The target is an RHS repeat-associated core domain-containing protein from an unclassified Pseudomonas, and the sequence used here may represent just one of its domains.

Target sequence: HRYYDPETAQYLSPDPIGLAGGVRPQGYVDNPLSWVDPLGLASYDGLGPEPGYERGKVHGIKWQESDAIKRAQETGNPQGKWGNKDDLNYAGQRAAELPTGPNGKKGPFFDIPINPDHKSVVYNPDGSKSIPDMIRIRNNGNGTFHGFPIDSKTAGPIF

Starting minibinder, 65 residues: GYTFEDMGQNLEFEDREEEIDYLIRRLKVTANQIIKYGKYMTPGALEEKIRLYERYLRRLKELLQ

The predicted pose of the binder on its target:
């Protein structure tokens, strides 16, 4: 449901922070892929993920299994890893429906059912894997979302 | 009102019973994490988990008085 205008890089829900660096008219015209959204927001129907989720950042789609297990042991909390770009897109769409804080600051976390076709995984401190059933996400207020898949049985409620 | 800070955010509950229910559910989950995963946690992580359990329990005791 994303609306994209190549002249203004507009989305259904304009995000001044997310679009400020990617607005084509501001003169980054010598970019050989000028139709490419430099912030990646055109690739997503809702909010985009925080930088790094498409790579090996904590929770990101390329996050290594051993690092996720280590973090689970160091925090005492099972660690969710996004499965692919489709999982990020679903999460961003759901997060776009969530409130922000005052003055467009980050909002609180909410637990939302995960997309049934997801490829995400939760790594446990004992090295085992769980299949997440929820995503714990927030609207950052800047065109991005922060969050991760959870297994609700081990993560427990937010409310 | 009935409020409690958890997971970096201030939670507000409609009434005492909702906060009690939340705390009981958090106590159960936290205890199960310790039972199932405690021997795999770093010592610092386990200690923090125990402190978290104590924090939930302390608040629950306040509400039951």
């Amino acid at each position: 449901h994303r609306y994209y205008d190549p002249e203004t890089a507009q989305y259904l829900s304009p995000d001044p922070i997310g679009l400020a660096g990617g607005v084509r008219p501001q003169g980054y015209v010598d970019n050989p892929l000028s139709w490419v959204d430099p912030l990646g927001l055109a690739s997503y129907d809702g909010l985009g993920p925080e930088p790094g989720y498409e790579r090996g950042k904590v929770h990101g789609i390329k996050w290594q299994e051993s690092d996720a297990i280590k973090r689970a042991q160091e925090t005492g909390n099972p660690q969710g890893k996004w499965g692919n770009k489709d999982d990020l897109n679903y999460a961003g769409q759901r997060a776009a429906e969530l409130p922000t804080g005052p003055n467009g600051k980050k909002g609180p976390f909410f637990d939302i059912p995960i997309n049934p076709d997801h490829k995400s995984v939760v790594y446990n401190p004992d090295g085992s894997k769980s299949i997440p059933d929820m995503i714990r996400i927030r609207n950052n207020g800047n065109g991005t979302f922060h969050g991760f898949p959870i297994d609700s049985k081990t993560a427990g409620p937010i409310f | 009102g009935y409020t409690f800070e958890d997971m970096g955010q201030n939670l507000e509950f409609e009434d005492r019973e909702e906060e009690i229910d939340y705390l009981i559910r958090r106590l159960k989950v936290t205890a199960n994490q310790i039972i199932k995963y405690g021997k795999y946690m770093t010592p610092g992580a386990l200690e923090e988990k125990i402190r978290l359990y104590e924090r939930y329990l302390r608040r629950l005791k306040e509400l039951l008085q």

The site consisted mostly of target loops: the C-terminal tail from Thr154 to Phe159, and the patches at Pro108–Phe109, Asn124–Asp126 and Gln73–Asn77. The binder met it with a strand, two helices and nearby loops. All structures and effects described here were computed rather than measured.

The first design applied Q9L/Y22F/R25W to the starting binder. Its Gln9 had touched target Pro108 and hydrogen-bonded to the Phe109 backbone, while Tyr22 and Arg25 lay along the tail, Arg25 bonding to the Phe159 backbone. Scored against the target, the variant showed a large predicted loss in affinity. No reliable complex emerged, perhaps because the substitutions stripped away polar groups that positioned the binder.

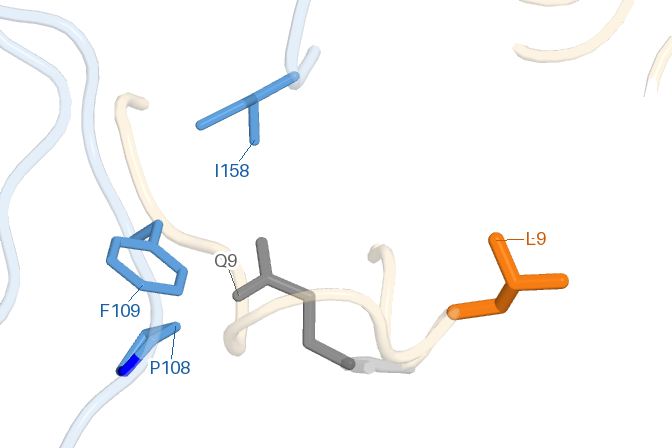
Q9L overlaid on the earlier pose near target Pro108, Phe109 and Ile158, with the old side chain gray, the new one orange and target residues blue. Only one of the repeated predictions is pictured each time, with dashes for its possible hydrogen bonds; a bond that most other predictions lack is treated as absent in the text.

M7E/Q33H/Y37W altered loop residue Met7, which rested on target Ile158, and two residues of the first helix: Gln33, bonded to the target's Thr154 backbone, and Tyr37, which bonded to Asn124 and covered Asn124–Asp126. Scoring suggested better binding, and this became the working design. Glu7 touched target Phe159 and His33 kept the Thr154 bond. Trp37 switched its hydrogen bond to Asp126 and also reached Pro78 and Thr154. The broad indole plausibly bridged these loops, outweighing lost contacts such as Gln9's bond, though its contribution was not isolated.

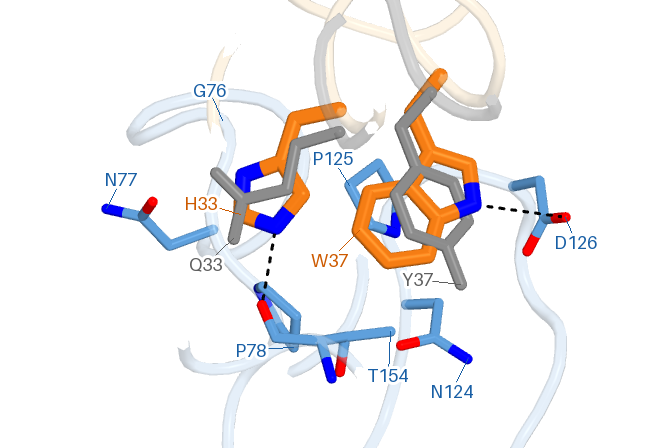
Y37W and Q33H beside target Pro78, Asn124–Asp126 and Thr154.

Q9G/Y22F/K49R changed Gln9, now against target Phe159; Tyr22, against Pro157; and Lys49 of the second helix, bonded to the target's Gly76 backbone and Asn77. The modelled grip was much looser. The binder shifted, Gly9 made no lasting contact, and Arg49 kept only the Asn77 bond, although Phe22 touched both Pro157 and Phe159. The bulkier guanidinium may have fitted this loop less well than lysine's amine.

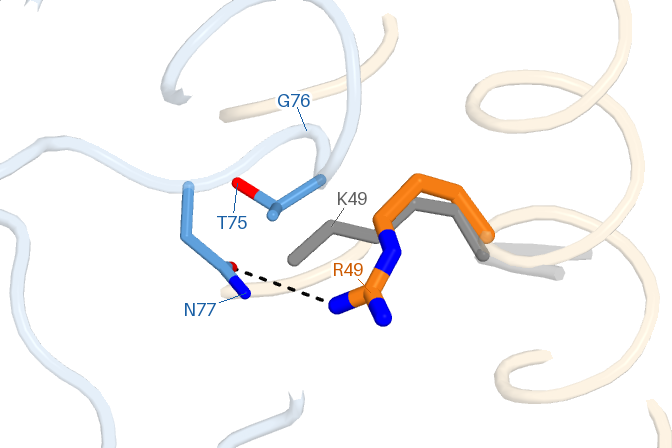
K49R beside target Thr75, Gly76 and Asn77.

In F4I/Y40A/G44K, only Tyr40 had a steady target contact, lying on Pro125 and Asp126. The result was a predicted gain in affinity, and all three substitutions entered the working design. Ala40 preserved that packing, so the ring appeared dispensable, while Ile4 and Lys44 stayed off the interface. Binder Gln9 and Arg25 regained their backbone bonds, and Phe13 met target Phe159. Replacing glycine may also have steadied the second helix.

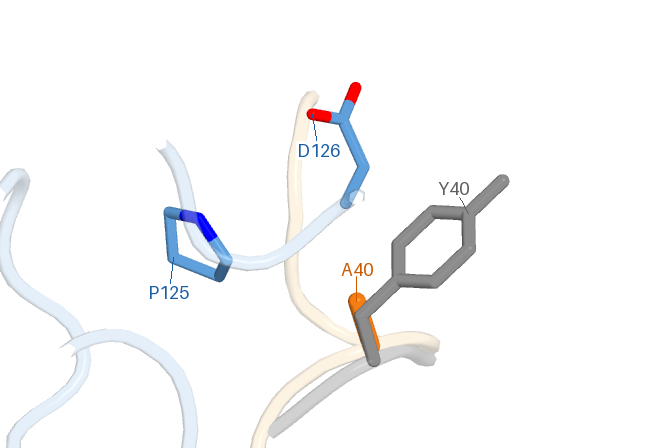
Y40A beside target Pro125 and Asp126.

Q9M/F13Y/K49E replaced Gln9, bonded to the target's Phe109 backbone, Phe13, against Phe159, and Lys49, bonded to Gly76 and Asn77. Scoring suggested far poorer binding, with no dependable pose. Neither methionine nor glutamate can donate a side-chain hydrogen bond to a backbone carbonyl, which may explain the loss.

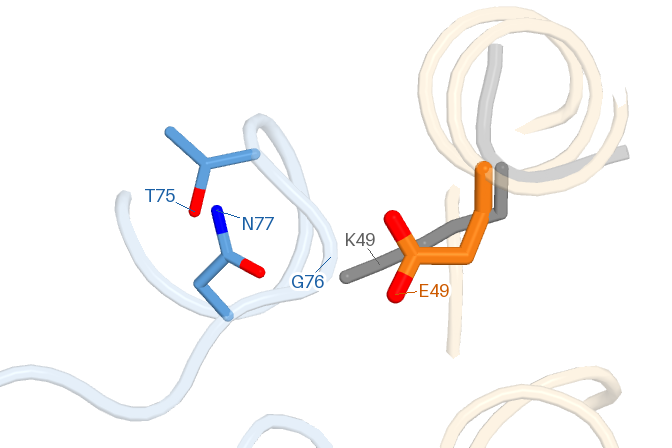
K49E overlaid on the earlier pose near target Thr75–Asn77.

E12H/V29A/A40K involved Glu12, which grazed target Phe159, Val29, seated on Gly156, and Ala40, on Pro125 and Asp126. The predicted grip was much looser. His12 made no steady contact and Ala29 only brushed the tail. Lys40 kept its packing but formed no salt bridge with Asp126, and binder Trp37 lost its bond there. Alanine was probably too small to cover the target's glycine, and binder Tyr22 and Arg25 also let go of Pro157.

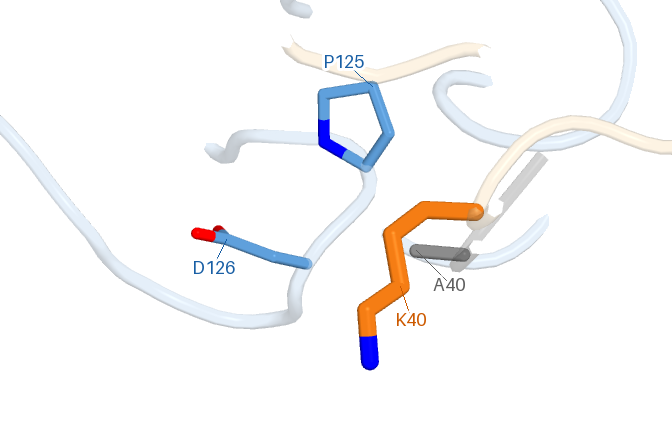
A40K beside target Pro125 and Asp126.

R26L/H33I/A45Y exchanged Arg26 and His33, bonded to the target backbone at Pro157 and Thr154, and Ala45, nestled against Glu74 and Thr75. Computed affinity fell steeply, and no convincing complex formed. Aliphatic side chains could not supply the tail's hydrogen bonds, and tyrosine may have overfilled the space at binder position 45.

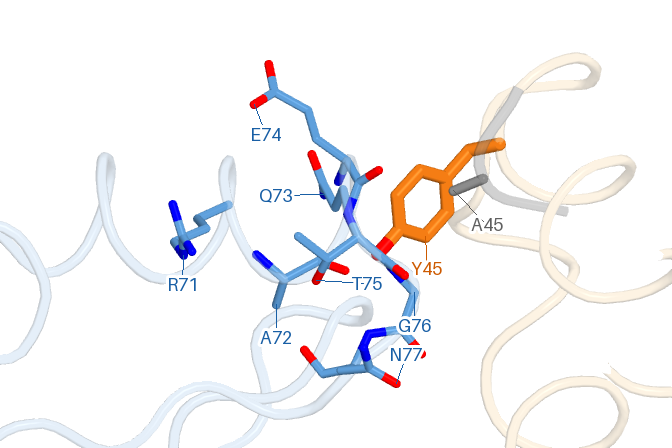
A45Y overlaid on the earlier pose near target Arg71–Asn77.

V29H/M41E/T42H changed Val29, on target Gly156, and the loop between the binder's helices, where Met41 lay on Gly76 and Thr42 touched Glu74 while bonding backbone to backbone with Gln73. Scoring suggested far poorer binding, and the pose was unresolved. Putting polar or charged groups into close packing positions was a possible cause.

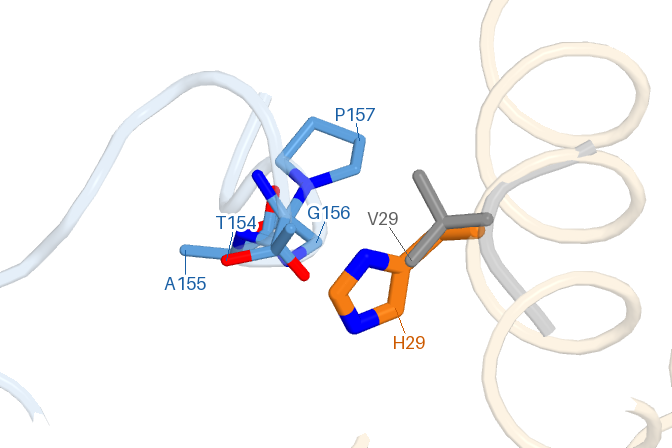
V29H overlaid on the earlier pose near target Thr154–Pro157.

N10K/R25A/W37Y covered Asn10, which had no steady contact, Arg25, on target Pro157 and bonded to Phe159, and the loop-bridging Trp37. The modelled grip was much looser. Lys10 stayed clear, and Ala25 touched Pro157 without the bond. Tyr37 returned to bonding with target Asn124 and no longer reached Pro78 or Thr154, consistent with a preference for the larger ring.

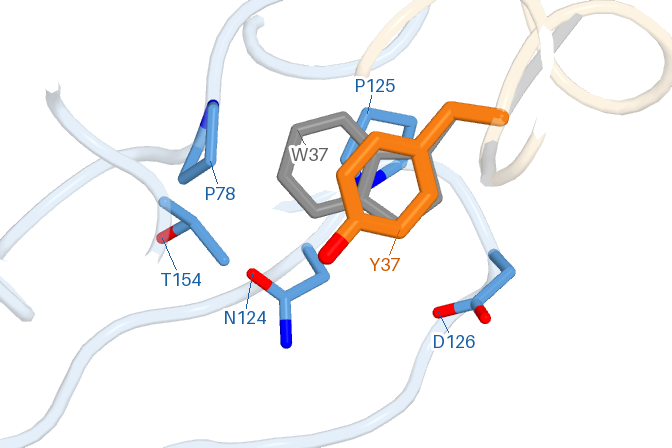
W37Y, with the old binder overlaid on the new pose, near target Pro78, Asn124–Asp126 and Thr154.

R25Y/A45K/K49F replaced Arg25 on the target's tail, Ala45 against Glu74 and Thr75, and Lys49 at Gly76 and Asn77. The predicted loss in affinity was large. The binder moved, Lys45 retained only Thr75, and Tyr25 and Phe49 merely skimmed the surface. These rings apparently could not stand in for flexible hydrogen-bond donors.

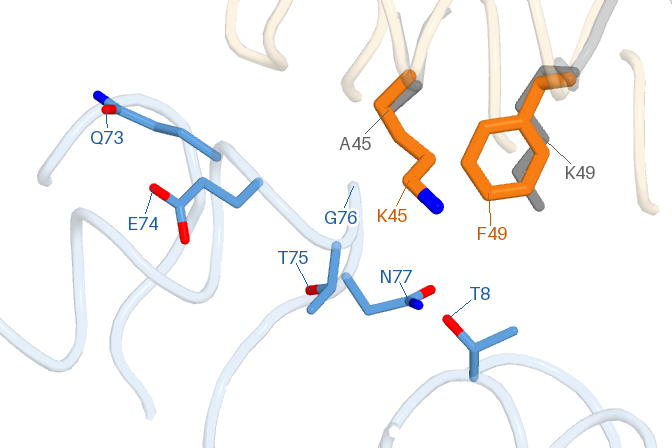
A45K and K49F, with the old binder overlaid on the new pose, near target Gln73–Asn77.

L11I/E12V/R58K altered the strand residues Leu11 and Glu12, which grazed target Ile158 and Phe159 respectively, and Arg58, which had no steady contact. Scoring suggested better binding, making this the working design. Val12 packed on target Tyr3, Ile11 brushed the tail, and Lys58 stayed clear. Binder Gln9 and Tyr22 gained contact with Ile158, while Phe13 left Phe159. Beta-branched residues favor strands, so the pair may have firmed up this edge while adding nonpolar contact.

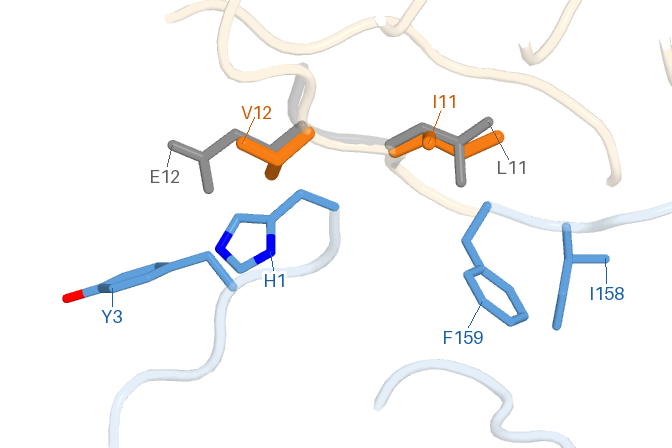
E12V and L11I beside target His1, Tyr3, Ile158 and Phe159.

R25H/H33K/W37Y changed three residues of the first helix, bonded respectively to target Phe159, Thr154 and Asp126. The computed grip was much looser. His25 touched Pro157 without a hydrogen bond, Lys33 turned to Asn77, and Tyr37 again covered only Asn124–Asp126. The helix seemed to have lost much of its hold on the tail.

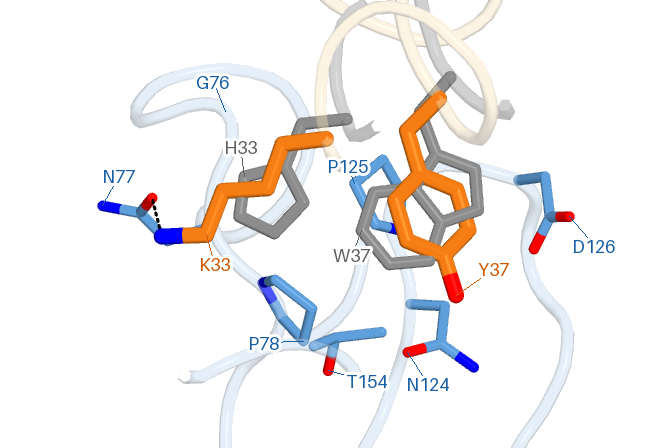
W37Y and H33K beside target Asn77, Pro78, Asn124–Asp126 and Thr154.

E14K/K36Y/A45G involved Glu14, with no steady contact, Lys36, which grazed target Thr154, and Ala45, against Glu74 and Thr75. Predicted affinity dropped sharply. Lys14 and Tyr36 made no lasting contact, and Gly45 only brushed Gln73 and Glu74. Losing alanine's methyl group may have both left a gap and weakened the helix.

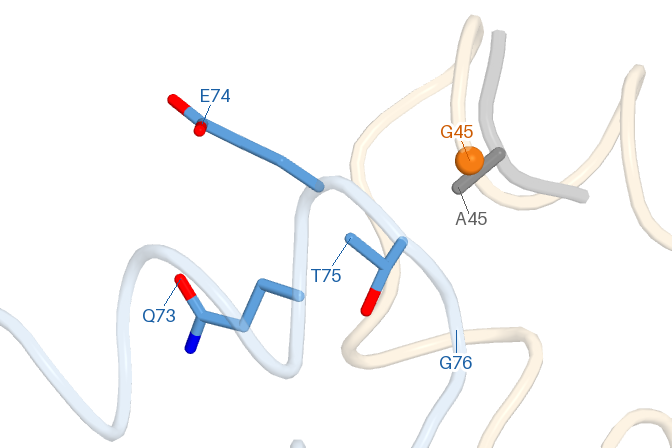
A45G beside target Gln73–Gly76.

V12F/H33E/W37L replaced Val12 on target Tyr3, His33 at Thr154, and Trp37 between the loops. Scoring suggested far poorer binding, without a trustworthy pose. Leucine lacks the indole's breadth and glutamate cannot donate to a backbone carbonyl, so neighboring anchors probably went together.

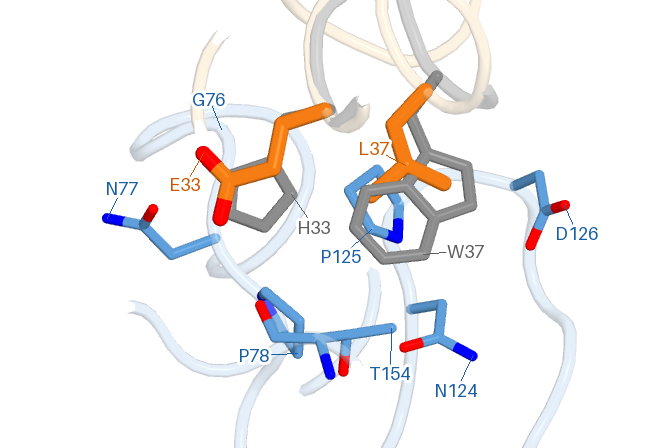
W37L and H33E overlaid on the earlier pose near target Pro78, Asn124–Asp126 and Thr154.

E7Q/R25V/T42R changed Glu7, now grazing target Ile158, Arg25, bonded to Phe159, and Thr42, against Gln73 and Glu74. The modelled grip was looser. Arg42 kept the backbone bond and added a salt bridge to Glu74, but Gln7 lost contact, Val25 only packed on Pro157, and binder Gln9 lost its Phe109 bond. The new charge pair apparently did not repay those losses.

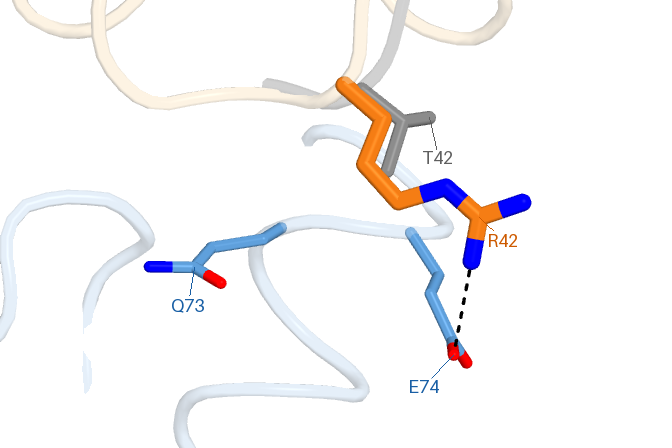
T42R beside target Gln73 and Glu74.

Q9E/E14M/R25Y exchanged Gln9, by now bonded to the backbones of target Phe109 and Ile158, Glu14, which had no steady contact, and Arg25 on the tail. A large loss in affinity was predicted. In a shifted pose, Glu9 merely touched Phe159, Met14 stayed clear and Tyr25 rested on Pro157, while binder Arg26 lost its bond. Glutamate matches glutamine's shape, so its charge or missing amide donor may have contributed.

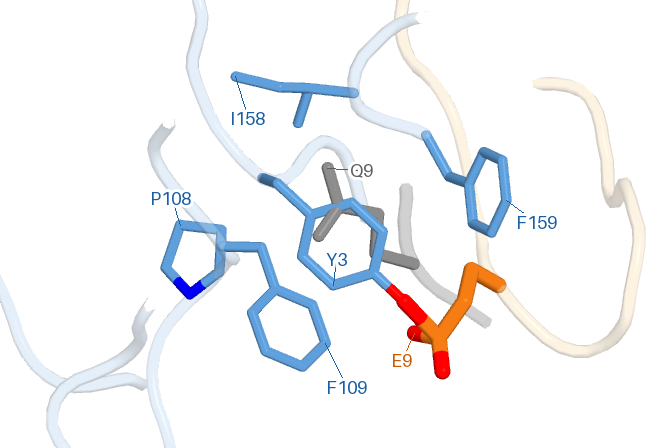
Q9E beside target Tyr3, Pro108, Phe109, Ile158 and Phe159.

Q9W/R25K/K49L replaced residues bonded to the target backbone at Phe109 and Ile158, at Phe159, and at Gly76, respectively. Scoring suggested far poorer binding. The binder was displaced, with Trp9 lying on target Pro108 and Phe159 and neither Lys25 nor Leu49 holding a contact. Positive charge alone seemed insufficient at position 25, though the other substitutions clouded that reading.

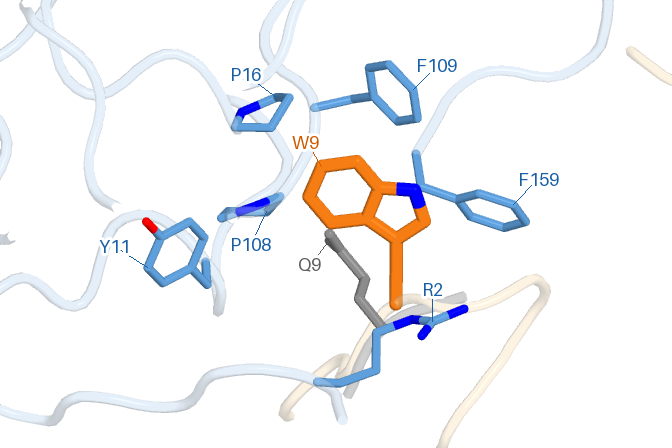
Q9W, with the old binder overlaid on the new pose, near target Pro108, Phe109 and Phe159.

Q9Y/W37K/T42H changed Gln9, between target Phe109 and Ile158, Trp37, spanning Pro78, Asn124–Asp126 and Thr154, and Thr42, against Gln73 and Glu74. The predicted grip was much looser, and the binder could not be placed reliably. Disturbing widely separated anchors at once was the likely reason.

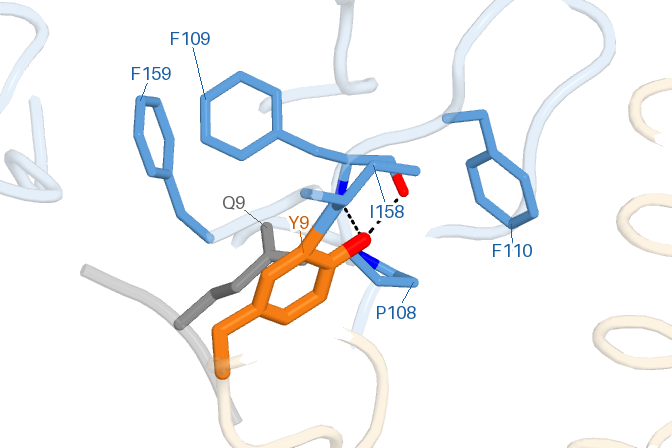
Q9Y beside target Pro108–Phe110, Ile158 and Phe159.

The best design overall combined M7E/Q33H/Y37W, F4I/Y40A/G44K and L11I/E12V/R58K. Its interface was modelled with confidence, and it was predicted to bind far better than the starting binder.

Final sequence: GYTIEDEGQNIVFEDREEEIDYLIRRLKVTANHIIKWGKAMTPKALEEKIRLYERYLKRLKELLQ

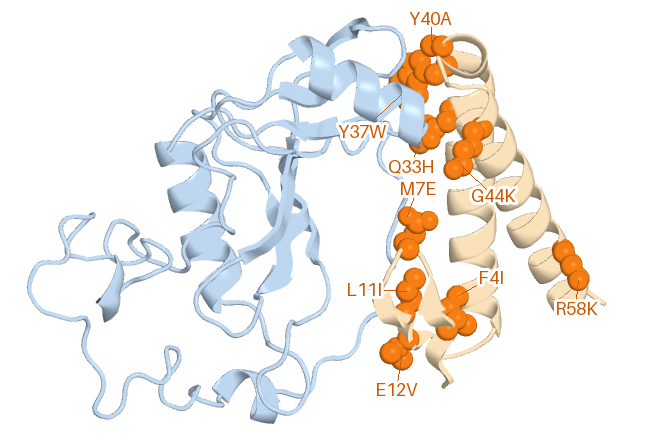
The final complex, with the target pale blue, the binder pale orange and side chains that differ from the start as orange spheres.

Because substitutions came in groups, each positional preference is an inference. The predictions favor a binder that hydrogen-bonds to the target's exposed backbone, using Gln9 at target Phe109 and Ile158, Arg25 and Arg26 at Phe159 and Pro157, histidine or glutamine at position 33 for Thr154, and Lys49 at Gly76. They favor tryptophan at binder position 37 to span the loops, and close packing from Val12 on target Tyr3, Tyr22 and Val29 on the tail, and Met41, Thr42 and Ala45 on Gln73–Gly76, with alanine sufficient at position 40. They argue against trading the polar anchors for hydrophobic or acidic residues, shrinking Trp37, or making Ala45 larger or smaller. Even lookalike replacements for Gln9, Arg25 and Lys49 appeared only in designs predicted to bind much more weakly.